Q: The target is a Fis family transcriptional regulator from an uncultured Shewanella species: MTKTEKKIDKNIREALTLACDEILELVPGFEWLTHQVDFKSVASTLKVSCIFATQIAQTNALYAQYDKQMSQLIQSKLANIGIHLKDIRQICFDNEEQCLAEHGGNWALRLAC

The starting binder is a nanobody: QVQLAESGGGLVQPGGSLRLSCSASGGIFRFPYMGWYRQAPGKQRELVASILGRTSGRTNYADSVKGRFTISRDNVEKRVYLEMNNLKPEDTAVYYCNAGDPYDEYWGQGTQVTVSS

Folding the sequences together gives this model.
Amino acid sequence: MTKTEKKIDKNIREALTLACDEILELVPGFEWLTHQVDFKSVASTLKVSCIFATQIAQTNALYAQYDKQMSQLIQSKLANIGIHLKDIRQICFDNEEQCLAEHGGNWALRLAC
Amino acid sequence: QVQLAESGGGLVQPGGSLRLSCSASGGIFRFPYMGWYRQAPGKQRELVASILGRTSGRTNYADSVKGRFTISRDNVEKRVYLEMNNLKPEDTAVYYCNAGDPYDEYWGQGTQVTVSS
């Protein structure tokens, strides 16, 4: 990575850490999040994956509309560093139980789609 | 910049106990994977214990330490621990804290554990 790309990635990581800390206080069953990005096209390629402990926790969060609140929070933190996502589908939701059952707990494989 | 810091290493007699601690900064503690590795002189670095998940806490241990070592994660204090009981001379090594997710990985600088009569 170039020096500029390292700075952009650091800013994304810091923004998403702020979002993650707030989501941990707000949303039952949320565990962690991670991001993927192509630095040639940050706004259109940044993908944020939000992981719940269980399928039931993920389903309950959807029913309670926490997915919308999490998406708004993540977009707000990214906007503070000048990143405006092009599509709400760049924020994705998943859970540990299904990753274990379907991919043996291998998140790199599962998140590659 | 160092974002993982180990402490608690030292010299102990066989049969003794130590507790290693790892503190995380710069947002690293949000990562789901936390682990301890060790490296003895002239040997390759090996996994000692890992914990996957912030609350689910799925643990994995090397066969050589099962029943003697316990990994734990304290989300309030933002620390990972390795409780080492019934220590043996073959446990002598530099112990490294490791943290990550599928795309990012960080290592501490290591802490020496020496088990000797």

How does it sit on the target?

A: The structures and binding effects here are model predictions, so experiments might show otherwise. Numbering runs sequentially along each chain, without an antibody scheme.

In CDR1, R30 lies against target helix residues T17 and C20, and P32 rests on target W32, in a strand. In CDR2, R54 and T55 hydrogen-bond to target E31, while R58 forms a salt bridge with target E96. CDR3 sets P102 and Y103 against the same strand and the target helix bearing W107, A108 and L111.

Q: Binder Y106 only grazes target R13. What does Y to I at position 106 do?

A: The variant ranks about the same, so the starting design remains the baseline. I106 has no lasting contact, and binder R30 loses its hydrogen bond to target T17. The tyrosine seems to contribute little in this design.

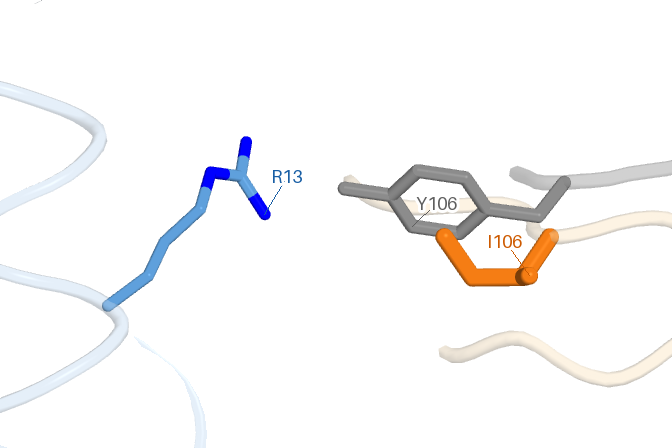
Y to I at position 106 near target R13, with the old side chain gray, the new one orange and target residues blue. The close-ups each come from a single predicted structure, whose polar contacts are dashed; the text goes by what most predictions agree on, which may be fewer bonds.

Q: Binder P102 nestles against target W32, W107 and A108. What about P to L at position 102?

A: Predicted affinity is far lower, and proline stays. No reliable pose emerges, so it is only an inference that leucine fits this aromatic patch poorly.

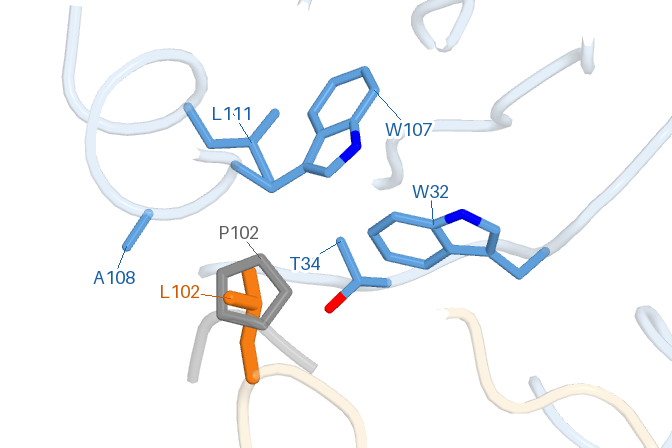
P to L at position 102, with target W32, W107 and A108.

Q: Binder Y103 touches target T34 and L111 and hydrogen-bonds to Q36, while binder D104 sits near the like-charged target D9. What of Y to T at position 103 with D to G at position 104?

A: The pair ranks far worse, cannot be placed with confidence and is dropped. Losing the ring may outweigh any relief of repulsion, or glycine may loosen the loop; the effects are not separated.

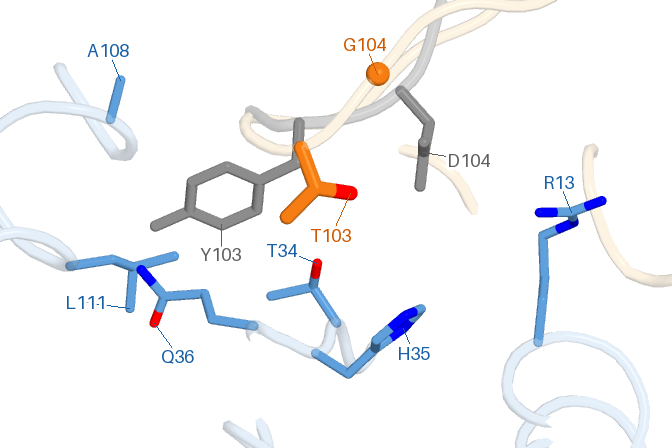
Y to T at position 103 and D to G at position 104, with target R13, T34, Q36 and L111.

Q: How does P to T at position 32 fare, where the binder's proline meets target W32?

A: It is expected to be a far weaker binder, so the baseline holds. The pose is uncertain, but a polar hydroxyl may be a poor replacement for a nonpolar ring against tryptophan.

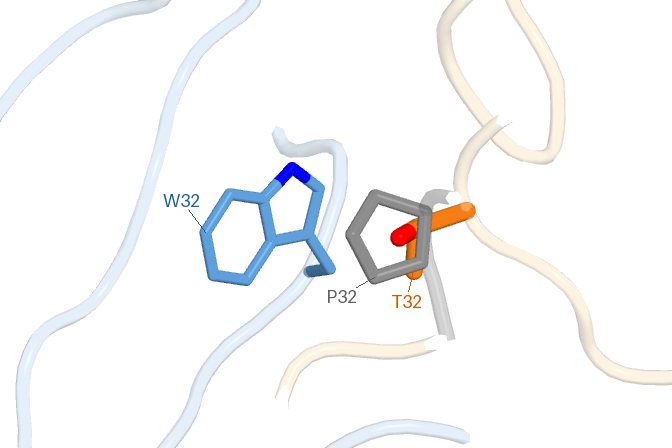
P to T at binder position 32, with target W32.

Q: Binder T55 hydrogen-bonds to target E31 through both side chain and backbone. What follows from T to I at position 55?

A: It ranks worse and is set aside. I55 keeps the backbone bond and touches target E31 and A53, but has no hydroxyl to offer the glutamate, which probably accounts for the drop.

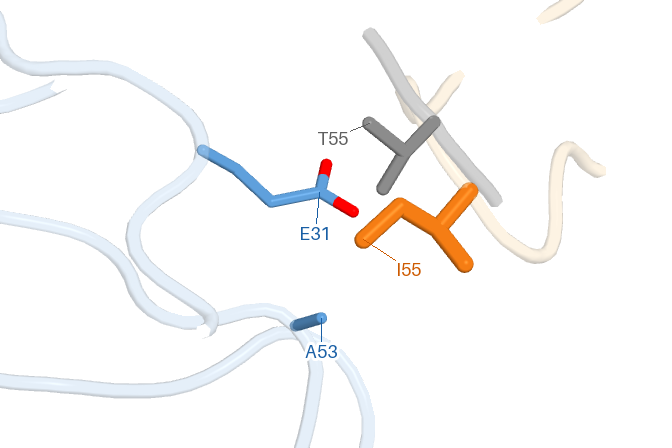
T to I at position 55, with target E31 and A53.

Q: Binder R30 hydrogen-bonds to target T17 and the L33 backbone. Suppose R to W at position 30 comes with T to Y at position 55, beside target E31?

A: Predicted affinity is much lower, and neither substitution is kept. There is no dependable pose. The bulky rings may crowd the interface, though neither can be blamed alone.

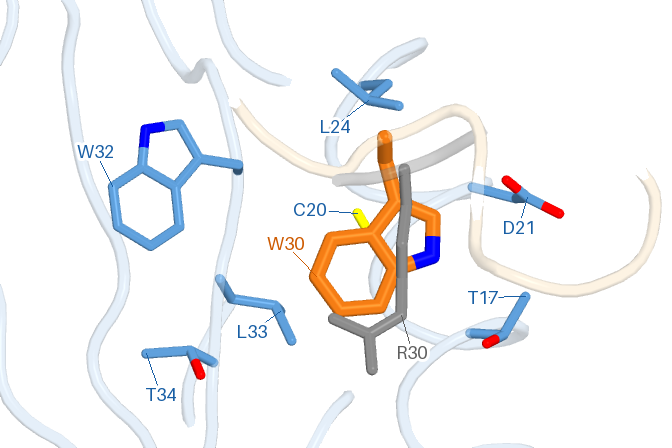
R to W at position 30, with target T17, C20 and L33.

Q: Binder L52 has no consistent contact with the target. What does L to R at position 52 do?

A: This variant ranks better and becomes the baseline. R52 forms a salt bridge with target E96 and lies against target G105, hydrogen-bonding to its backbone. A long, positive side chain apparently reaches partners that leucine cannot use.

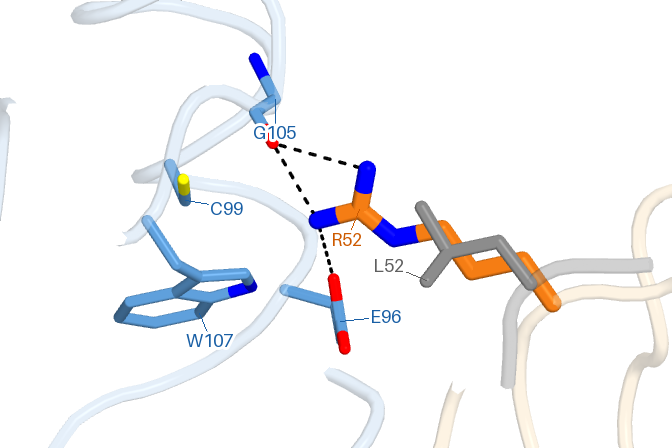
L to R at position 52, with target E96 and G105.

Q: With binder R52 engaging target E96 and G105, what about R to P at position 52?

A: A far weaker binder is expected, so R52 stays. No pose is trustworthy, but proline cannot form the salt bridge and may also distort CDR2.

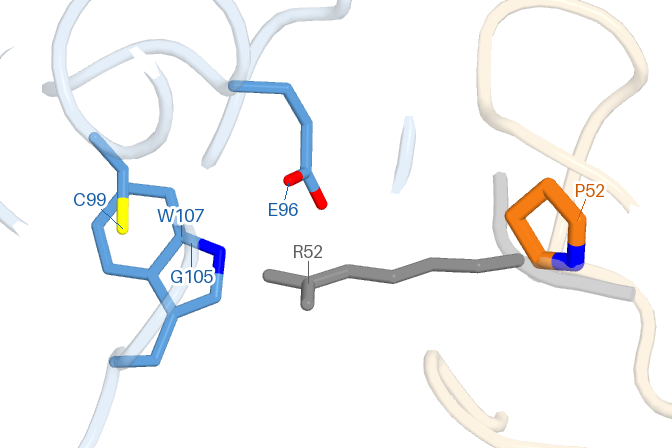
R to P at position 52, laid onto the earlier design's pose, with target E96 and G105.

Q: Binder G53 brushes target E31, and binder Y103 lies against target T34, Q36 and L111. How do G to D at position 53 and Y to R at position 103 fare together?

A: They rank far worse and are discarded, with the binding arrangement unresolved. Aspartate could repel target E31 or strain the loop, and arginine could miss the ring's packing.

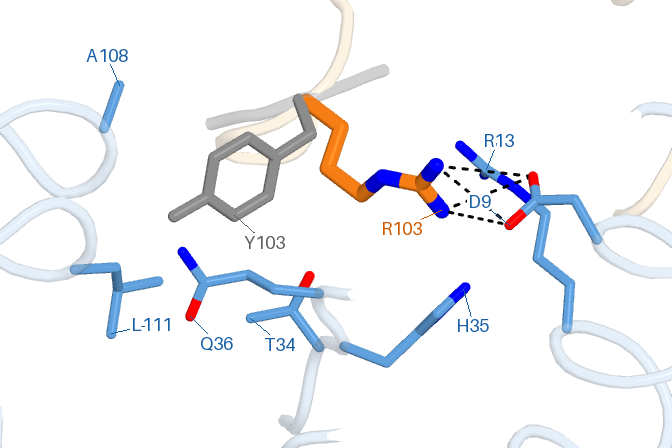
Y to R at position 103, with target T34, Q36 and L111.

Q: Binder R30 contacts target T17, C20 and L33, and binder P32 contacts target W32. What about R to Y at position 30 with P to I at position 32?

A: Predicted affinity is essentially unchanged, and the baseline stands. Y30 lies along target R13, T17, C20 and L33 and hydrogen-bonds to H35, while binder I32 still meets target W32. Neighbouring CDR1 residues gain contacts with the target helix, but binder R52 loses target G105 and binder R58 loses target E96. The gains and losses may cancel.

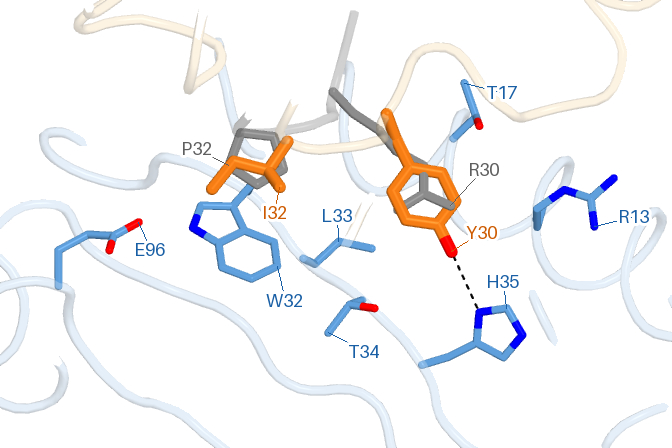
R to Y at position 30 and P to I at position 32, with target R13, T17, W32 and H35.

Q: Binder R52 pairs with target E96, and binder T55 with target E31. What happens with R to K at position 52 and T to I at position 55?

A: The variant ranks worse and is not adopted. K52 finds no stable partner, I55 only skims target F30 and E31, and binder R58 loses its salt bridge. This isoleucine already ranks worse on its own, so lysine's share is unclear, though its charge does not preserve the E96 contact here.

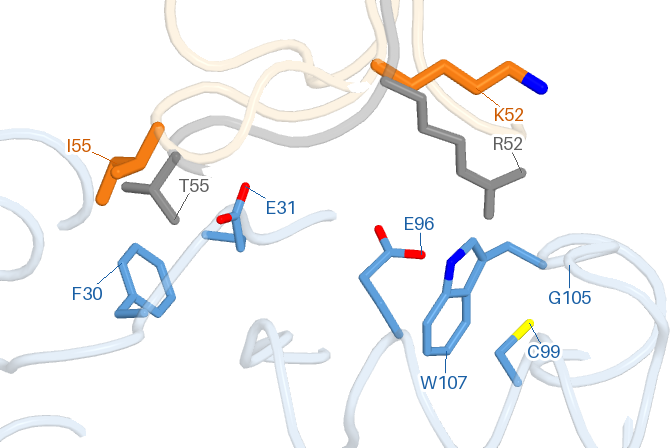
R to K at position 52 and T to I at position 55, with target F30, E31 and E96.

Q: Binder R30 bonds to target T17 and L33, while binder R54 lies against target L24 and E31. What of R to N at position 30 with R to L at position 54?

A: Predicted affinity is higher, and both enter the baseline. N30 keeps the hydrogen bond to target T17 and the contact with C20. L54 touches target L24, E31 and W32 and bonds backbone to backbone with E31. Binder Q1, V2 and I28 gain contacts with target K6, K10 and R13 respectively, although binder R52 loses target G105 and binder R58 loses its salt bridge. Leucine plausibly suits the nonpolar patch, but the credit belongs to the pair.

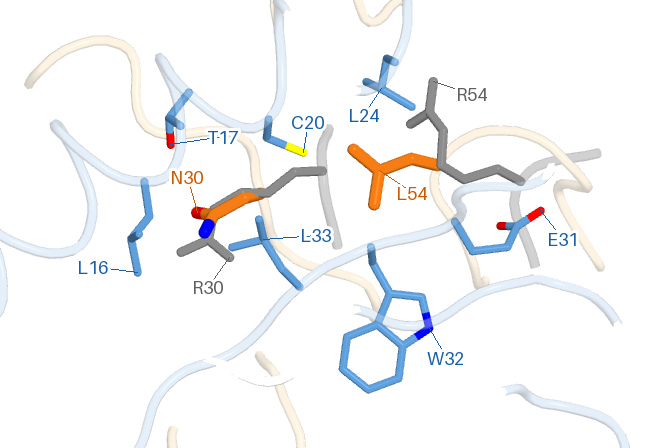
R to N at position 30 and R to L at position 54, with target T17, C20, L24, E31 and W32.

Q: Binder G27 scarcely reaches target T17, and binder R52 still pairs with target E96. How about G to A at position 27 with R to Q at position 52?

A: This is expected to be a weaker binder, so neither is retained. A27 remains at the fringe, Q52 has no settled contact, and the contacts of binder Q1, V2 and I28 disappear. The missing salt bridge is a likely cause, though alanine may contribute.

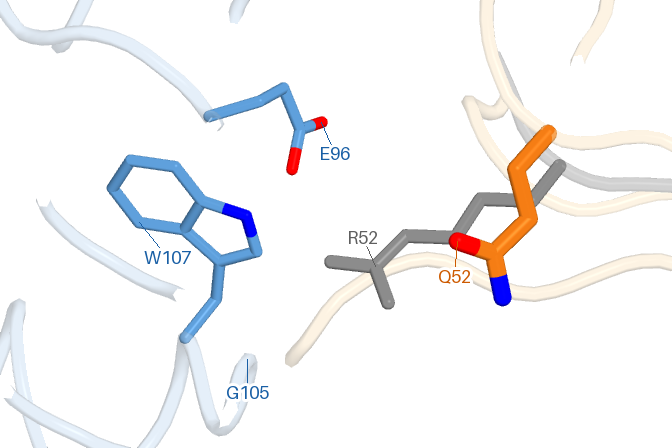
R to Q at position 52, with target E96, G105 and W107.

Q: Binder T55 hydrogen-bonds to target E31, and binder Y103 to target Q36, beside A108 and L111. What do T to R at position 55 and Y to W at position 103 do?

A: Together they rank better and are carried forward. R55 lies on target L24 and hydrogen-bonds to the backbone of L24, V27 and F30, while its own backbone bonds to target E31. W103 covers target Q36, A108 and L111 and hydrogen-bonds to the H35 backbone. Binder N30 loses touch with target C20. Arginine suits exposed carbonyls where a helix ends, and tryptophan combines a broad ring with a hydrogen-bond donor, so either or both may help.

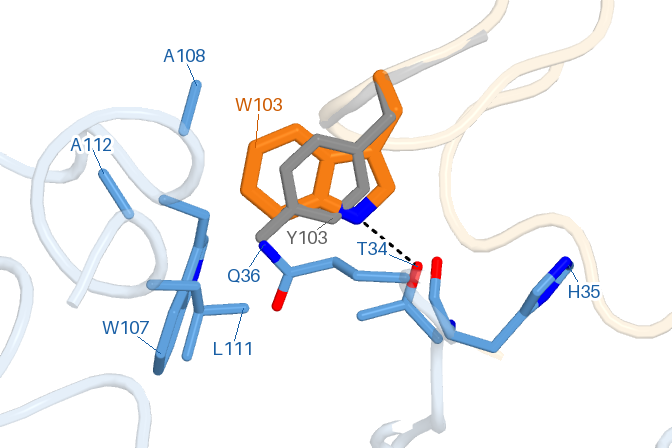
Y to W at position 103, with target H35, Q36, A108 and L111.

Q: Binder G27 grazes target T17, and binder L54 now sits among target C20, L24 and W32. What about G to K at position 27 with L to V at position 54?

A: Predicted affinity is lower, leaving the baseline as it is. K27 hardly meets target T17, and binder K78 loses its contact there. V54 retains target L24 and W32 but loses C20 and the backbone-to-backbone bond with E31. Valine may be too short, although its effect is not isolated.

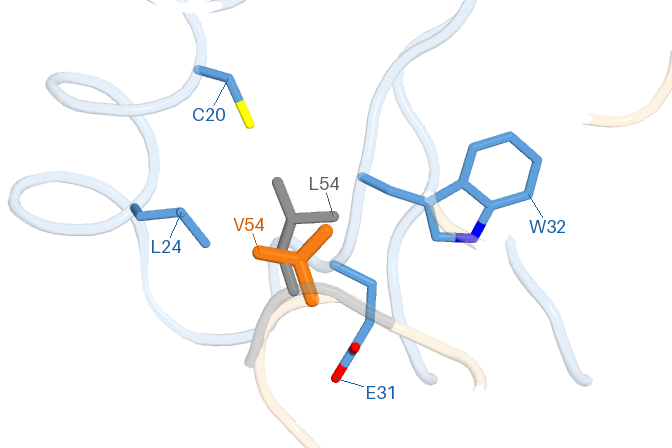
L to V at position 54, with target C20, L24, E31 and W32.

Q: Binder P102 still rests on target W32, W107 and A108. How does P to I at position 102 compare?

A: It ranks about level, and proline is kept. I102 holds those contacts and adds target T34, so the proline ring appears dispensable here. The contacts do not explain why leucine fares so differently; both the branching and the baseline differ.

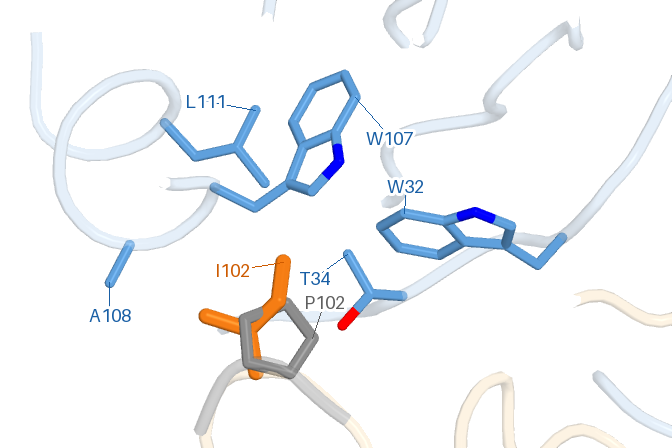
P to I at position 102, with target W32, T34, W107 and A108.

Q: Binder R52 pairs with target E96, and binder R55 bonds to the target backbone at L24, V27 and F30. What of R to K at position 52 with R to L at position 55?

A: The variant ranks far worse and is dropped, with no convincing pose. Leucine's side chain cannot donate those hydrogen bonds, and lysine may again miss target E96.

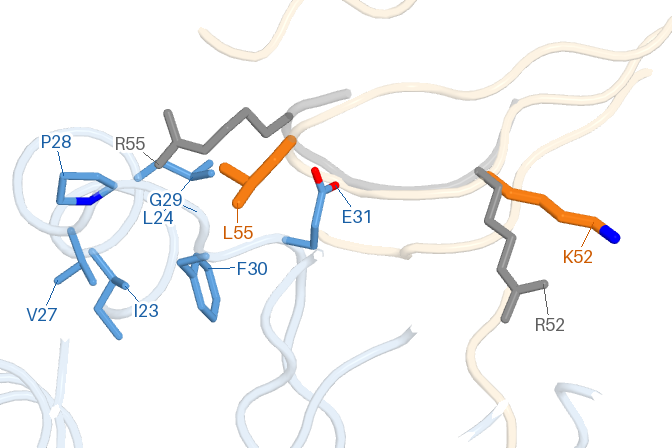
R to K at position 52 and R to L at position 55, laid onto the earlier design's pose, with target L24, V27, F30 and E31.

Q: Binder Y33 lightly touches target W32 and W107. What if Y to K at position 33 accompanies R to H at position 55, replacing the arginine that holds the target backbone?

A: A much weaker binder is expected, and neither is kept. The pose shifts, K33 has no persistent contact, and H55 keeps only its backbone bond to target E31. Binder Q1, I28 and F29 lose contacts with target K6, R13 and T17. Histidine probably lacks arginine's reach, and binder Y33 may help support the loops.

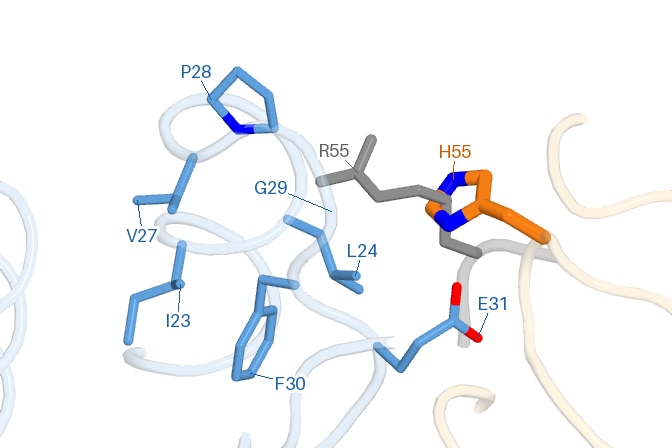
R to H at position 55, with target L24, V27, F30 and E31.

Q: Which design ranks best overall?

A: It has this sequence: QVQLAESGGGLVQPGGSLRLSCSASGGIFNFPYMGWYRQAPGKQRELVASIRGLRSGRTNYADSVKGRFTISRDNVEKRVYLEMNNLKPEDTAVYYCNAGDPWDEYWGQGTQVTVSS

It carries R to N at position 30, L to R at position 52, R to L at position 54, T to R at position 55 and Y to W at position 103. It ranks far better than the start, and its interface is predicted with confidence.

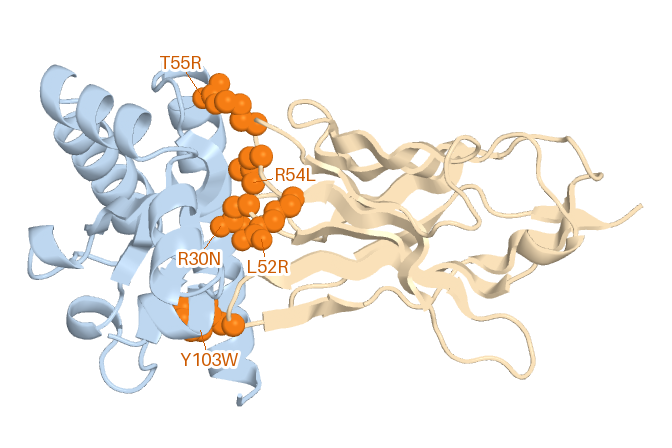
The whole final complex, with the target pale blue, the binder pale orange and side chains that differ from the start as orange spheres.

Q: What does this target want from a binder?

A: The predictions favor nonpolar packing around target W32, flanked by polar anchors. The packing comes from binder P32, L54 and P102, with a large aromatic at 103 against target Q36, A108 and L111. Isoleucine appears tolerated at 102, and at 32 alongside binder Y30.

The anchors are binder R52 for target E96, binder R55 for the target backbone at L24, V27 and F30, and binder N30 for target T17. Salt bridges also join binder K78 to target D21, and binder D101 and D104 to target R13. Of the retained substitutions, only arginine at 52 shows its predicted benefit alone; the others arrive in pairs.

The predictions disfavor threonine at binder position 32, proline at 52, isoleucine at 55 and leucine at 102. Less directly, the paired variants argue against giving up the ring at 103, shortening L54, or replacing the arginine at 52 or 55.